# Reading the interface between a minibinder and a short-chain dehydrogenase

The starting design is a 91-residue minibinder with four helices, resting against a mostly helical surface of a bacterial short-chain dehydrogenase. The structures and binding changes described here are computed, not measured in the lab.

Target sequence: MEIAVVTGAARGFGLEIARRLRARGYEVVLADVDAAVEDAARAIGGHGAVADVRDPEAHRSVAARAAALGRVSVWVNNAGVVLTGQPWEHGDDVVRRTVEVNLLGVVFGCQAAVDVMRAGGGRILNIASMSAFGPVPGLAVYAATKAAVLTFGLSLHGDLERAGVPVRVLTCCPDAADTKLLRDVQDDPASAILFSGGGLLSAAEVADRAVAMLDGRRLVRALPAYRAGMARAGAVVPSLGLKVLDLLRRFGDRRRTGA

Starting binder sequence: MTKEEFVEEVMDDVDDDPFDADLYRQFGKQQKNLLEDMLEYPDEYDEEDQDILRRIADAATEIENAKTDEEVKAAYRRYAETLYDIGKELE

Predicted starting complex, target first:
Amino acid sequence: MEIAVVTGAARGFGLEIARRLRARGYEVVLADVDAAVEDAARAIGGHGAVADVRDPEAHRSVAARAAALGRVSVWVNNAGVVLTGQPWEHGDDVVRRTVEVNLLGVVFGCQAAVDVMRAGGGRILNIASMSAFGPVPGLAVYAATKAAVLTFGLSLHGDLERAGVPVRVLTCCPDAADTKLLRDVQDDPASAILFSGGGLLSAAEVADRAVAMLDGRRLVRALPAYRAGMARAGAVVPSLGLKVLDLLRRFGDRRRTGA
Amino acid sequence: MTKEEFVEEVMDDVDDDPFDADLYRQFGKQQKNLLEDMLEYPDEYDEEDQDILRRIADAATEIENAKTDEEVKAAYRRYAETLYDIGKELE
Repeated sequence: MEIAVVTGAARGFGLEIARRLRARGYEVVLADVDAAVEDAARAIGGHGAVADVRDPEAHRSVAARAAALGRVSVWVNNAGVVLTGQPWEHGDDVVRRTVEVNLLGVVFGCQAAVDVMRAGGGRILNIASMSAFGPVPGLAVYAATKAAVLTFGLSLHGDLERAGVPVRVLTCCPDAADTKLLRDVQDDPASAILFSGGGLLSAAEVADRAVAMLDGRRLVRALPAYRAGMARAGAVVPSLGLKVLDLLRRFGDRRRTGA
Repeated sequence: MTKEEFVEEVMDDVDDDPFDADLYRQFGKQQKNLLEDMLEYPDEYDEEDQDILRRIADAATEIENAKTDEEVKAAYRRYAETLYDIGKELE
């Protein structure tokens, strides 16, 4: 019996991933801090667990429950929260929570996943964001946590290889997985070119591609692929990303004042 | 990272998916339309900024207008190359 764990699975991208893993024949443990995860799990024939990813014991408990069902071979760290606005104006508590959920939640999830998969092998899939690749004014804290997830995943993969642990760590950087992010950024024209082409694929179609990473050799993917050029350019040539955002901001300001 | 390494990473993403040329053409059209709208306000942008906008818009237009799957991929590759070149010129 092959078991998959998905965090942040009560709705949205995490639920779409869980659904696809079920269709592939996995028994799936769906974890979320929202009790609605129990109903979501029943709807797809999975196993619901109410769990807060900020608590390392919650991950160990989810891992133990999953291991009692069979061989855990897939672990998806998808839980995350979005934070938008001017970073010098965020309250301390919301900044701390964003780091705790988006980064520490992934670290703790990876630790639990490695513990239950190290003997039999498996794959960890971390859900970052296209904002992990480059500057996105308006998302500085969020983007920083997603960049940290990307770097952590690559480093962990290398450490596991050196240790002979047969667990691969993959990072998916989607654009459509964060519906609140898309809504919050749509009113800011400065981000339009970095997210141009948003909405051409559904969350379900992006989830198809994310789950397909489990079968491939790629450690990192920008999804959907037609967004890869601009997203990756911001990481490699930050001056381009910042210049383009400045030009877009001036365009948006002109339309508001001159229209 | 070199231009060749950057473009290879971008095209690896393209090559890992089932290819849908119409999605790329739609992306090119959306980018072209946005950038051409920006160019209707030339008093906001000096000549260097206008040149940047035109170069990206031209590359996006090539994607929109490409006919075969192979031509769309080649146009997308050139789009990535254009982005890299602009960025290096700004450094």

Binder helix 1 lies along target G229, R232 and V236, and the acidic residues at its end pair with target R209, R218 and R221. Helix 2 runs from target L200 and Y226 to F251. The following loop and helix 3 meet target K243, L247, R250 and R254, while helix 4 covers target M230, A233 and L240.

Each design is made from, and compared with, the best one so far, called the parent. All mutations are in the binder, and every residue numbered above 91 belongs to the target.

## The target surface around Y226 and R232

Problem: Would L53I/Y76G be expected to raise or lower binding to the target?

Solution: Neither; binding is likely about unchanged, and the starting design remains the parent. In helix 3, I53 keeps the leucine's contact with target L247. In helix 4, G76 gives up the tyrosine's packing against target Y226 and its hydrogen bonds to the backbone of Y226 and G229. Those contacts look valuable but appear dispensable here.

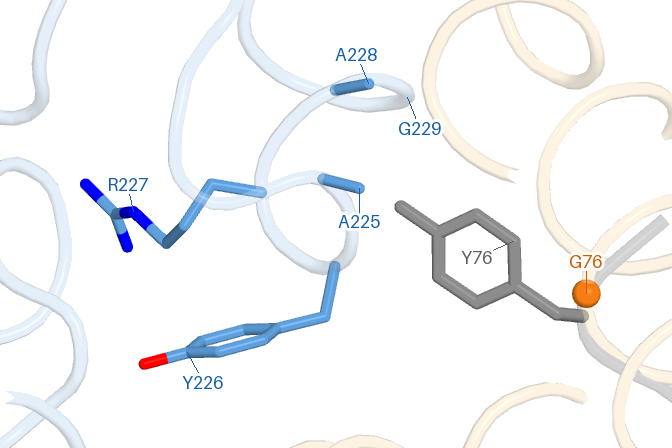
Y76G beside target Y226 and G229, with the old side chain in gray, the new one in orange and target residues in blue. Here and below, any dashes link polar atoms that lie close in one sampled model; the text counts only contacts that most of the models share.

Problem: Is E9L/D13E/Q30L/Q31L predicted to weaken the interaction?

Solution: No, the modelled interaction tightens, and this design becomes the parent. In helix 1, L9 gives up a salt bridge to target R232. The longer E13 keeps its own bridge to R232 and trades links to R218 and R221 for packing and a backbone hydrogen bond at A222, while binder D12 picks up a bridge to R218. In helix 2, L30 stays against target L200 but loses a hydrogen bond to G197, and L31 makes no lasting contact. The rearranged acids may help, though no mutation is tested alone.

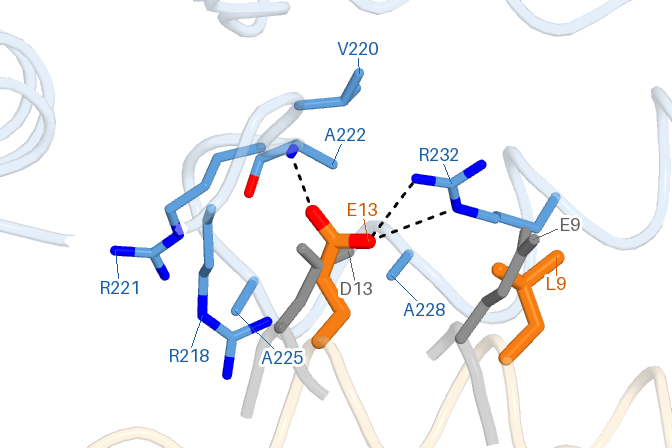
D13E and E9L with target R218, R221, A222 and R232.

Problem: Is V10F/D49A/L83P/L90I a predicted gain in affinity?

Solution: No, predicted affinity falls sharply. F10 shifts from target R232 toward M230 and A233. A49 loses the salt bridges from helix 3 to target K243 and R250. In helix 4, P83 keeps M230 but loses G229 and A233, and I90 only grazes K243. The lost charge pairs and a proline within a helix are both plausible causes.

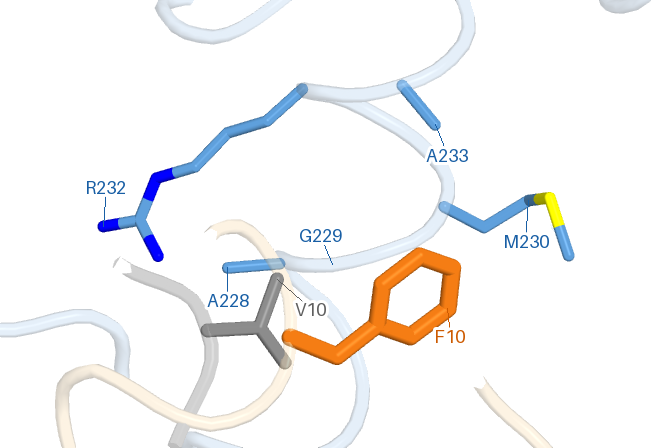
V10F with target G229, M230, R232 and A233.

Problem: Does the M1I/F27Y/Y76F/L83F variant lose predicted affinity?

Solution: Yes, computed affinity is lost. I1 still touches target V236, and Y27 adds L200 and R227 to its contact with Y226. F76 lacks the hydroxyl that bonds to the target backbone, although glycine is tolerated there. The bulkier F83 exchanges target G229 and A233 for L240, and binder D12 and D16 each lose a salt bridge. Larger side chains may be shifting the fit, but their effects cannot be separated.

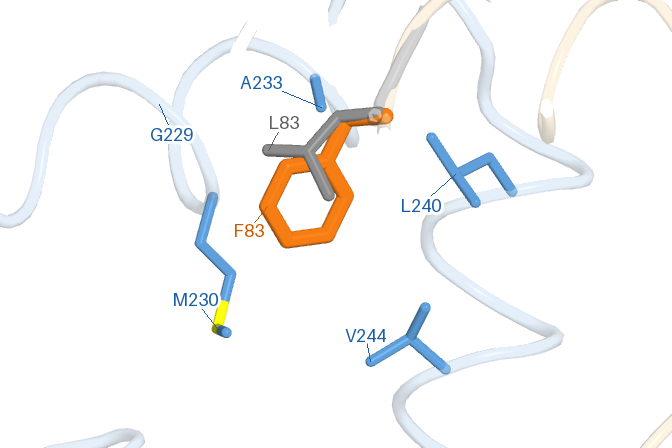
L83F with target G229, M230, A233 and L240.

## The loop after helix 2 and the helices behind it

Problem: Does L30S/Y41H/Y45F/Y76M leave predicted affinity intact?

Solution: No, it is expected to drop steeply. S30 trades packing against target L200 for a hydrogen bond to the G197 backbone. In the loop, H41 gains a hydrogen bond to target R254 but leaves F251, while F45 keeps its packing with L247 and loses R250 and its backbone bonds. M76 merely brushes Y226. Thinner packing at several sites probably outweighs the new polar contacts.

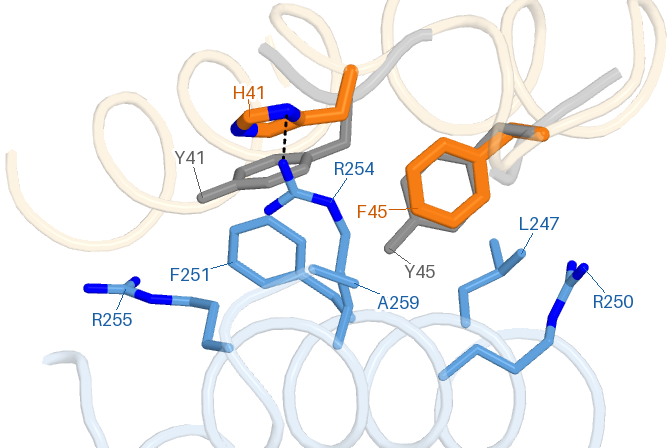
Y45F and Y41H with target L247, R250, F251 and R254.

Problem: Is V14L/F27M/E44W/E91I predicted to be a stronger or weaker binder than the parent?

Solution: Weaker, by prediction. L14, M27 and I91 keep much the same contacts with target A225, Y226 and V237, respectively. The clearest change is in the loop, where W44 lies against target F251, R254 and R255 but loses the backbone hydrogen bond to R250 and the salt bridge to R254. A large ring may suit this position poorly, though the other mutations could contribute.

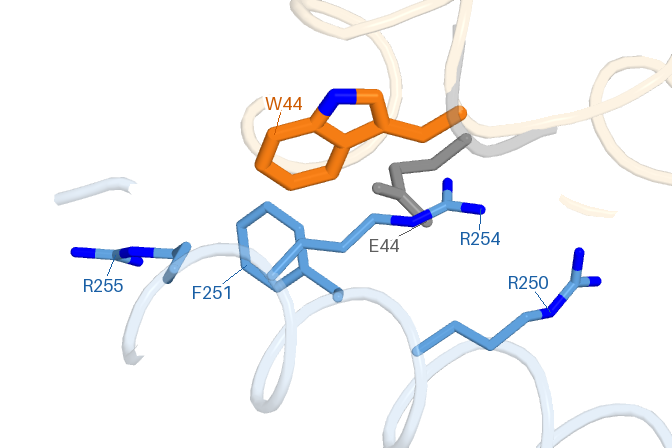
E44W with target R250, F251, R254 and R255.

Problem: Relative to the parent, would E13I/Y24F be expected to raise or lower binding?

Solution: Lower it, most likely. I13 packs among target F133, A222, A228 and R232, but cannot make the glutamate's salt bridge to R232 or its hydrogen bond to A222. Binder D12 also loses its bridge to R218. In helix 2, F24 keeps target Y226 and adds A225. This suggests that nonpolar contact is a poor substitute for an acid among these arginines.

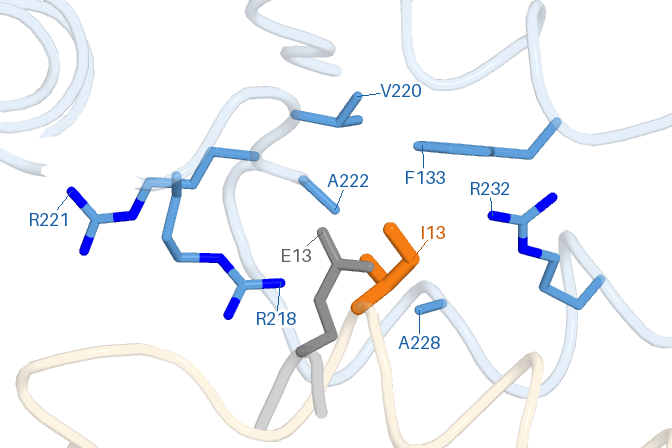
E13I with target F133, A222, A228 and R232.

Problem: Does E44V/Y45W weaken the modelled interaction?

Solution: No, it is predicted to tighten, and both mutations pass into the new parent. V44 keeps the backbone hydrogen bond to target R250 and replaces the salt bridge to R254 with packing. W45 loses the tyrosine's hydrogen bonds but packs against F251 as well as L247 and R250. The loop seems to benefit from nonpolar contact, which the long stems of arginines can also supply. Either mutation could be responsible.

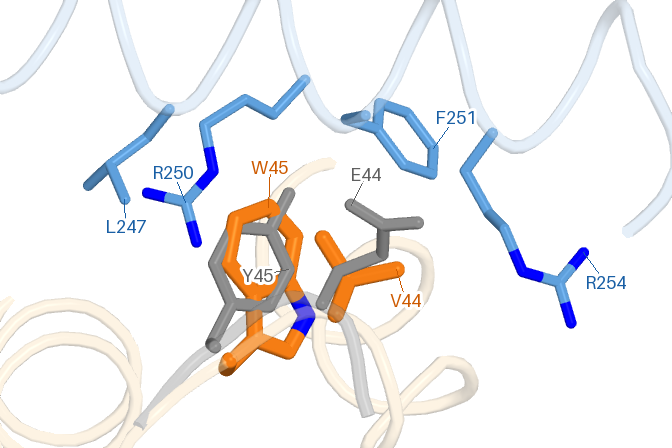
Y45W and E44V with target L247, R250, F251 and R254.

Problem: Should Y24F/M38R be expected to improve affinity?

Solution: No, it greatly reduces predicted affinity. F24 again adds target A225 to Y226. In the parent, M38 of helix 2 sits against target L247, L248 and F251. R38 loses L247, and binder V44 loses its hydrogen bond to R250. A charge on this greasy patch, near target arginines, is the likelier cause, although Y24F is never tested alone.

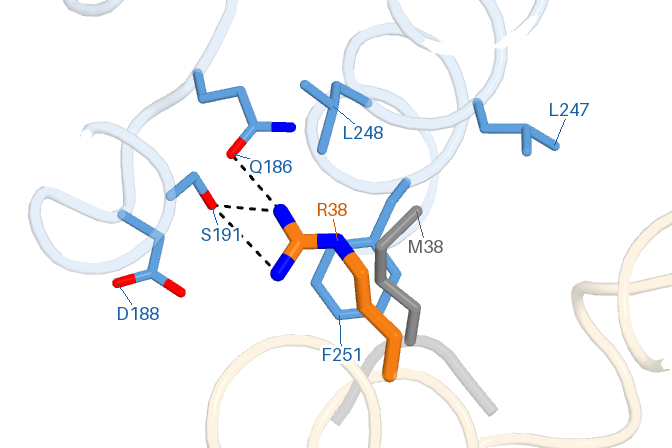
M38R with target L247, L248 and F251.

## Helix 1 and its neighbors

Problem: Is the F6R/E13K/F27L/Y79M variant expected to lose affinity?

Solution: Yes, a large loss is predicted, though the binder cannot be placed reliably and its new contacts are unknown. In the parent, F6 lies against target R232, A233 and V236, E13 pairs with R232, F27 meets I193 and Y226, and Y79 grazes M230. Positive charges at positions 6 and 13 could plausibly repel R232.

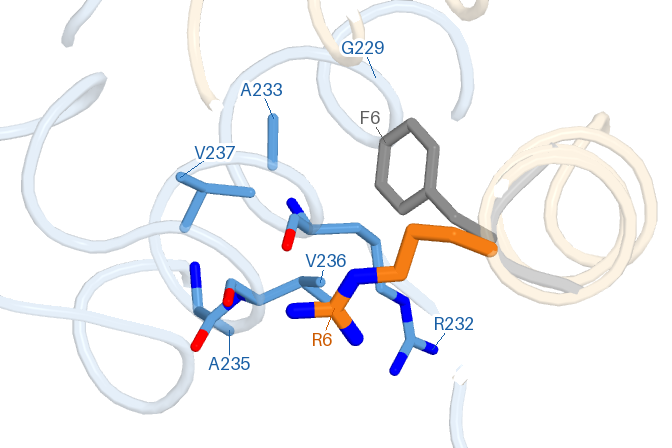
F6R, with the variant laid onto the parent's pose, near target R232, A233 and V236.

Problem: Does F6Y/D12K/D15F/L90M leave computed affinity intact?

Solution: Yes, it is predicted to stay about the same, so the parent is kept. Y6 holds target R232 and A233, exchanging V236 for a hydrogen bond to the G229 backbone. K12 loses the salt bridge and hydrogen bond to target R218, and F15 finds no steady partner. M90 adds target L240 to S239 and K243. Either the link from binder D12 is dispensable or gains elsewhere offset its loss.

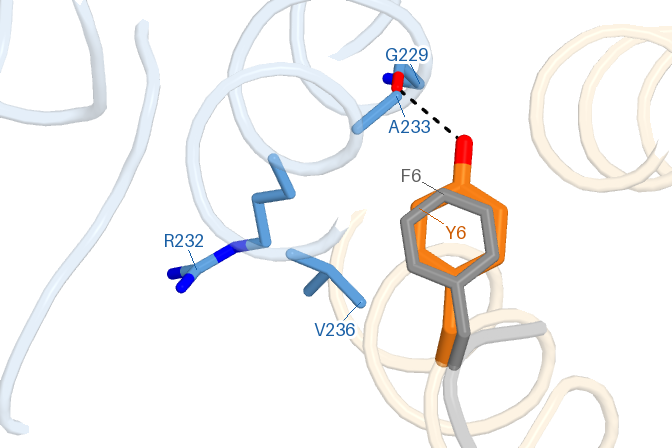
F6Y with target G229, R232, A233 and V236.

Problem: Is F6L/L30Q/W45Y/A80V modelled as a stronger or weaker binder than the parent?

Solution: It is predicted to be stronger, and becomes the parent. L6 keeps target R232 and A233 but releases V236. Q30 packs against I193 and L200 as the leucine does, and V80 in helix 4 just reaches G229. Y45 regains hydrogen bonds to the backbone of target L247 and F251 while keeping all the tryptophan's packing partners. That combination is an attractive explanation, but it is not isolated.

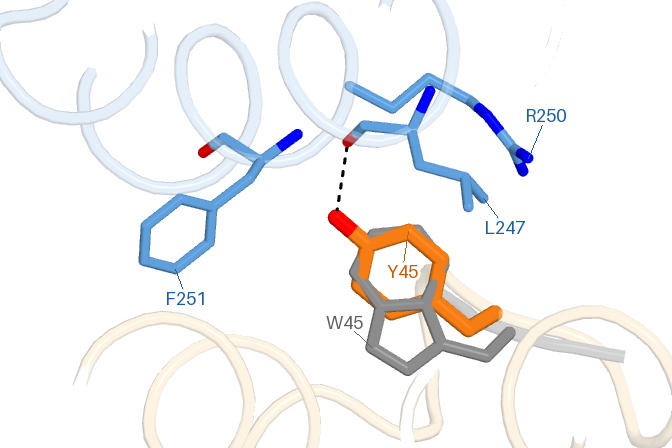
W45Y with target L247, R250 and F251.

## Helix 2, the loops and the binder's tail

Problem: Would Y24E/V44T/Y79D/E91D be expected to raise or lower binding?

Solution: Most likely lower it. E24 bonds to the backbone of target A225 and Y226 but loses the ring's packing against Y226. T44 trades packing with target R254 for a hydrogen bond, and D79 and D91 gain hydrogen bonds to Y226 and S239, respectively. Polar groups must shed water to make such bonds, and that cost may exceed the return.

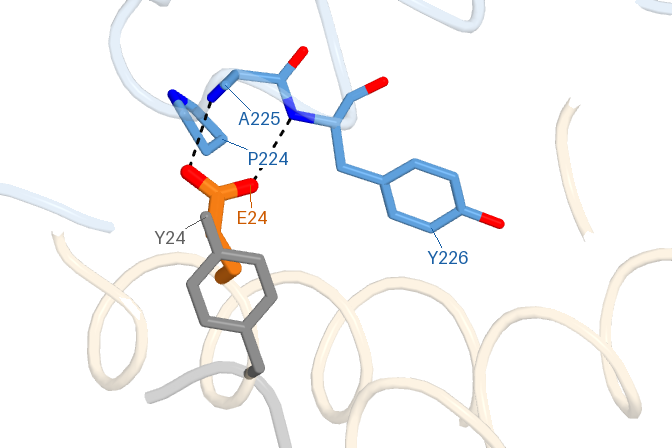
Y24E with target P224, A225 and Y226.

Problem: Is V44W/L90W predicted to weaken the interaction?

Solution: Yes, the modelled interaction weakens. W90 keeps target S239 and K243. W44 reaches target F251 and A259, but binder Y41 loses R254 and R255, and binder D43 loses its salt bridge to R254. Tryptophan at 44 again accompanies a predicted loss, here perhaps by displacing its neighbors.

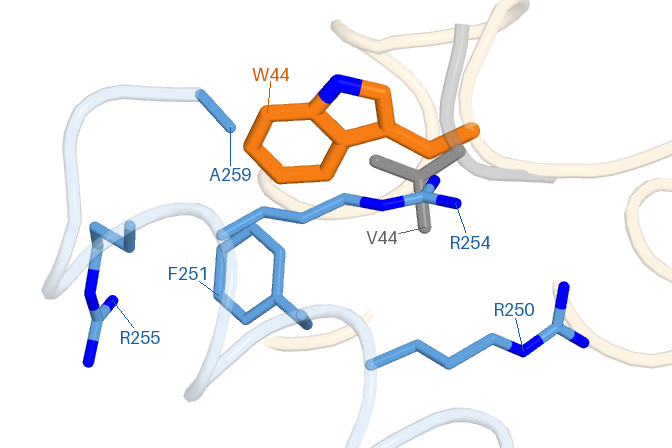
V44W with target R250, F251, R254 and A259.

Problem: Does L23Y/L31M/Y45R/E91Q bring a predicted gain in affinity?

Solution: No, computed affinity is much lower. In helix 2, Y23 keeps target L201 and Y226 but loses L200. M31 and Q91 make closer contact with I193 and V237, respectively. R45 loses all the tyrosine's contacts with target L247, R250 and F251, and the neighboring Y41 and V44 lose contacts too. An arginine facing target arginines may well unseat the loop.

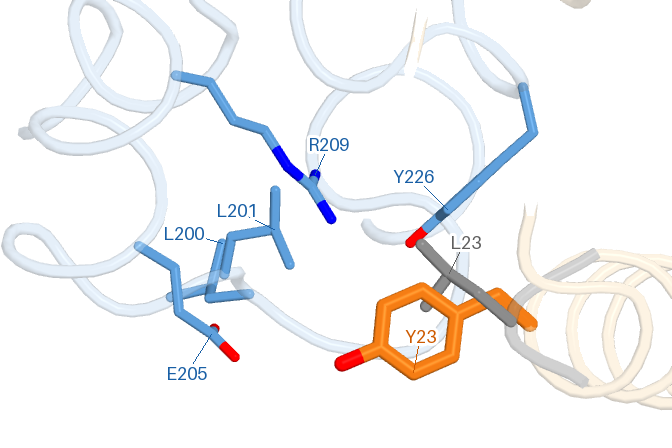
L23Y with target L200, L201 and Y226.

Problem: Should D16E/Y24W/L34V/L90I be expected to bind more strongly or more weakly than the parent?

Solution: Neither; it is predicted to be about on par, and the parent stays. E16 keeps a salt bridge to target R221 and switches from R218 to R209. W24 packs against A225 and Y226 without the tyrosine's hydrogen bond, V34 loses F251, and I90 keeps S239 and K243. Each mutation preserves its chemical class, which may explain the tolerance.

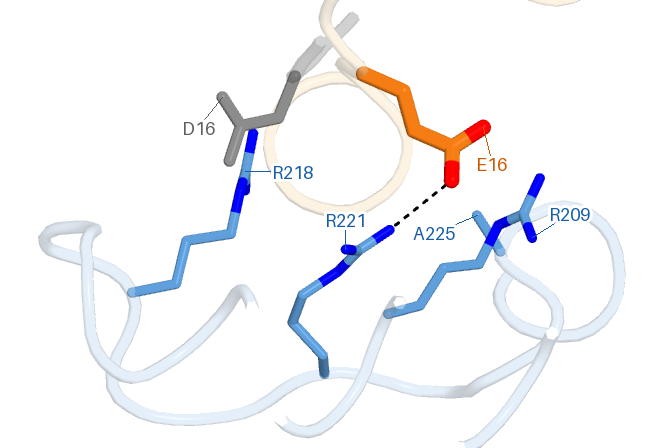
D16E with target R209, R218, R221 and A225.

## The whole interface

The best design comes from F6L/L30Q/W45Y/A80V. With positions 30 and 45 back at their original residues, it differs from the start by F6L/E9L/D13E/Q31L/E44V/A80V. It is predicted to bind far better than the start, and its interface is modelled with confidence.

Final binder sequence: MTKEELVELVMDEVDDDPFDADLYRQFGKQLKNLLEDMLEYPDVYDEEDQDILRRIADAATEIENAKTDEEVKAAYRRYVETLYDIGKELE

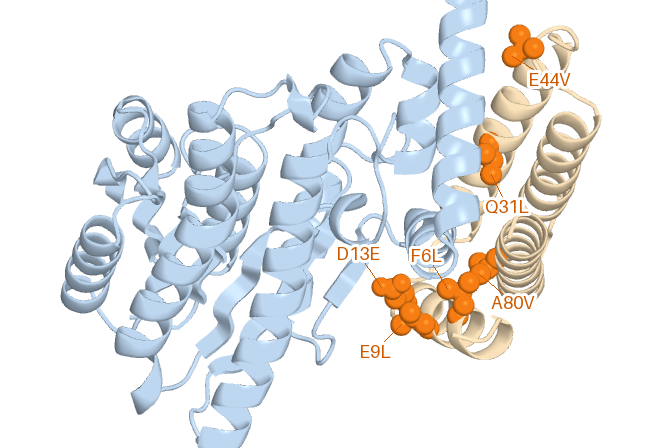
The final complex, with the target in pale blue, the binder in pale orange and side chains that differ from the start as orange spheres.

The predictions favor a binder that covers this target's nonpolar patches and meets the surrounding positive charges with acids. Because mutations come in groups, each preference is an inference. Around target L247, R250 and F251, they favor methionine at binder position 38, tyrosine at 41, a compact valine at 44, and tyrosine or tryptophan at 45. Around target L200 and Y226, they favor leucine at 23 and aromatic rings at 24 and 27. Near target R232 and A233, they favor an uncharged packing residue at 6, valine at 10 and leucine at 83. Acids at binder positions 13, 16 and 49 suit target R232, R221 and the K243 and R250 pair, respectively.

The predictions disfavor designs with a positive charge at 6, 13, 38 or 45, tryptophan at 44, or proline within helix 4, as well as those that give up nonpolar packing at several sites for new hydrogen bonds.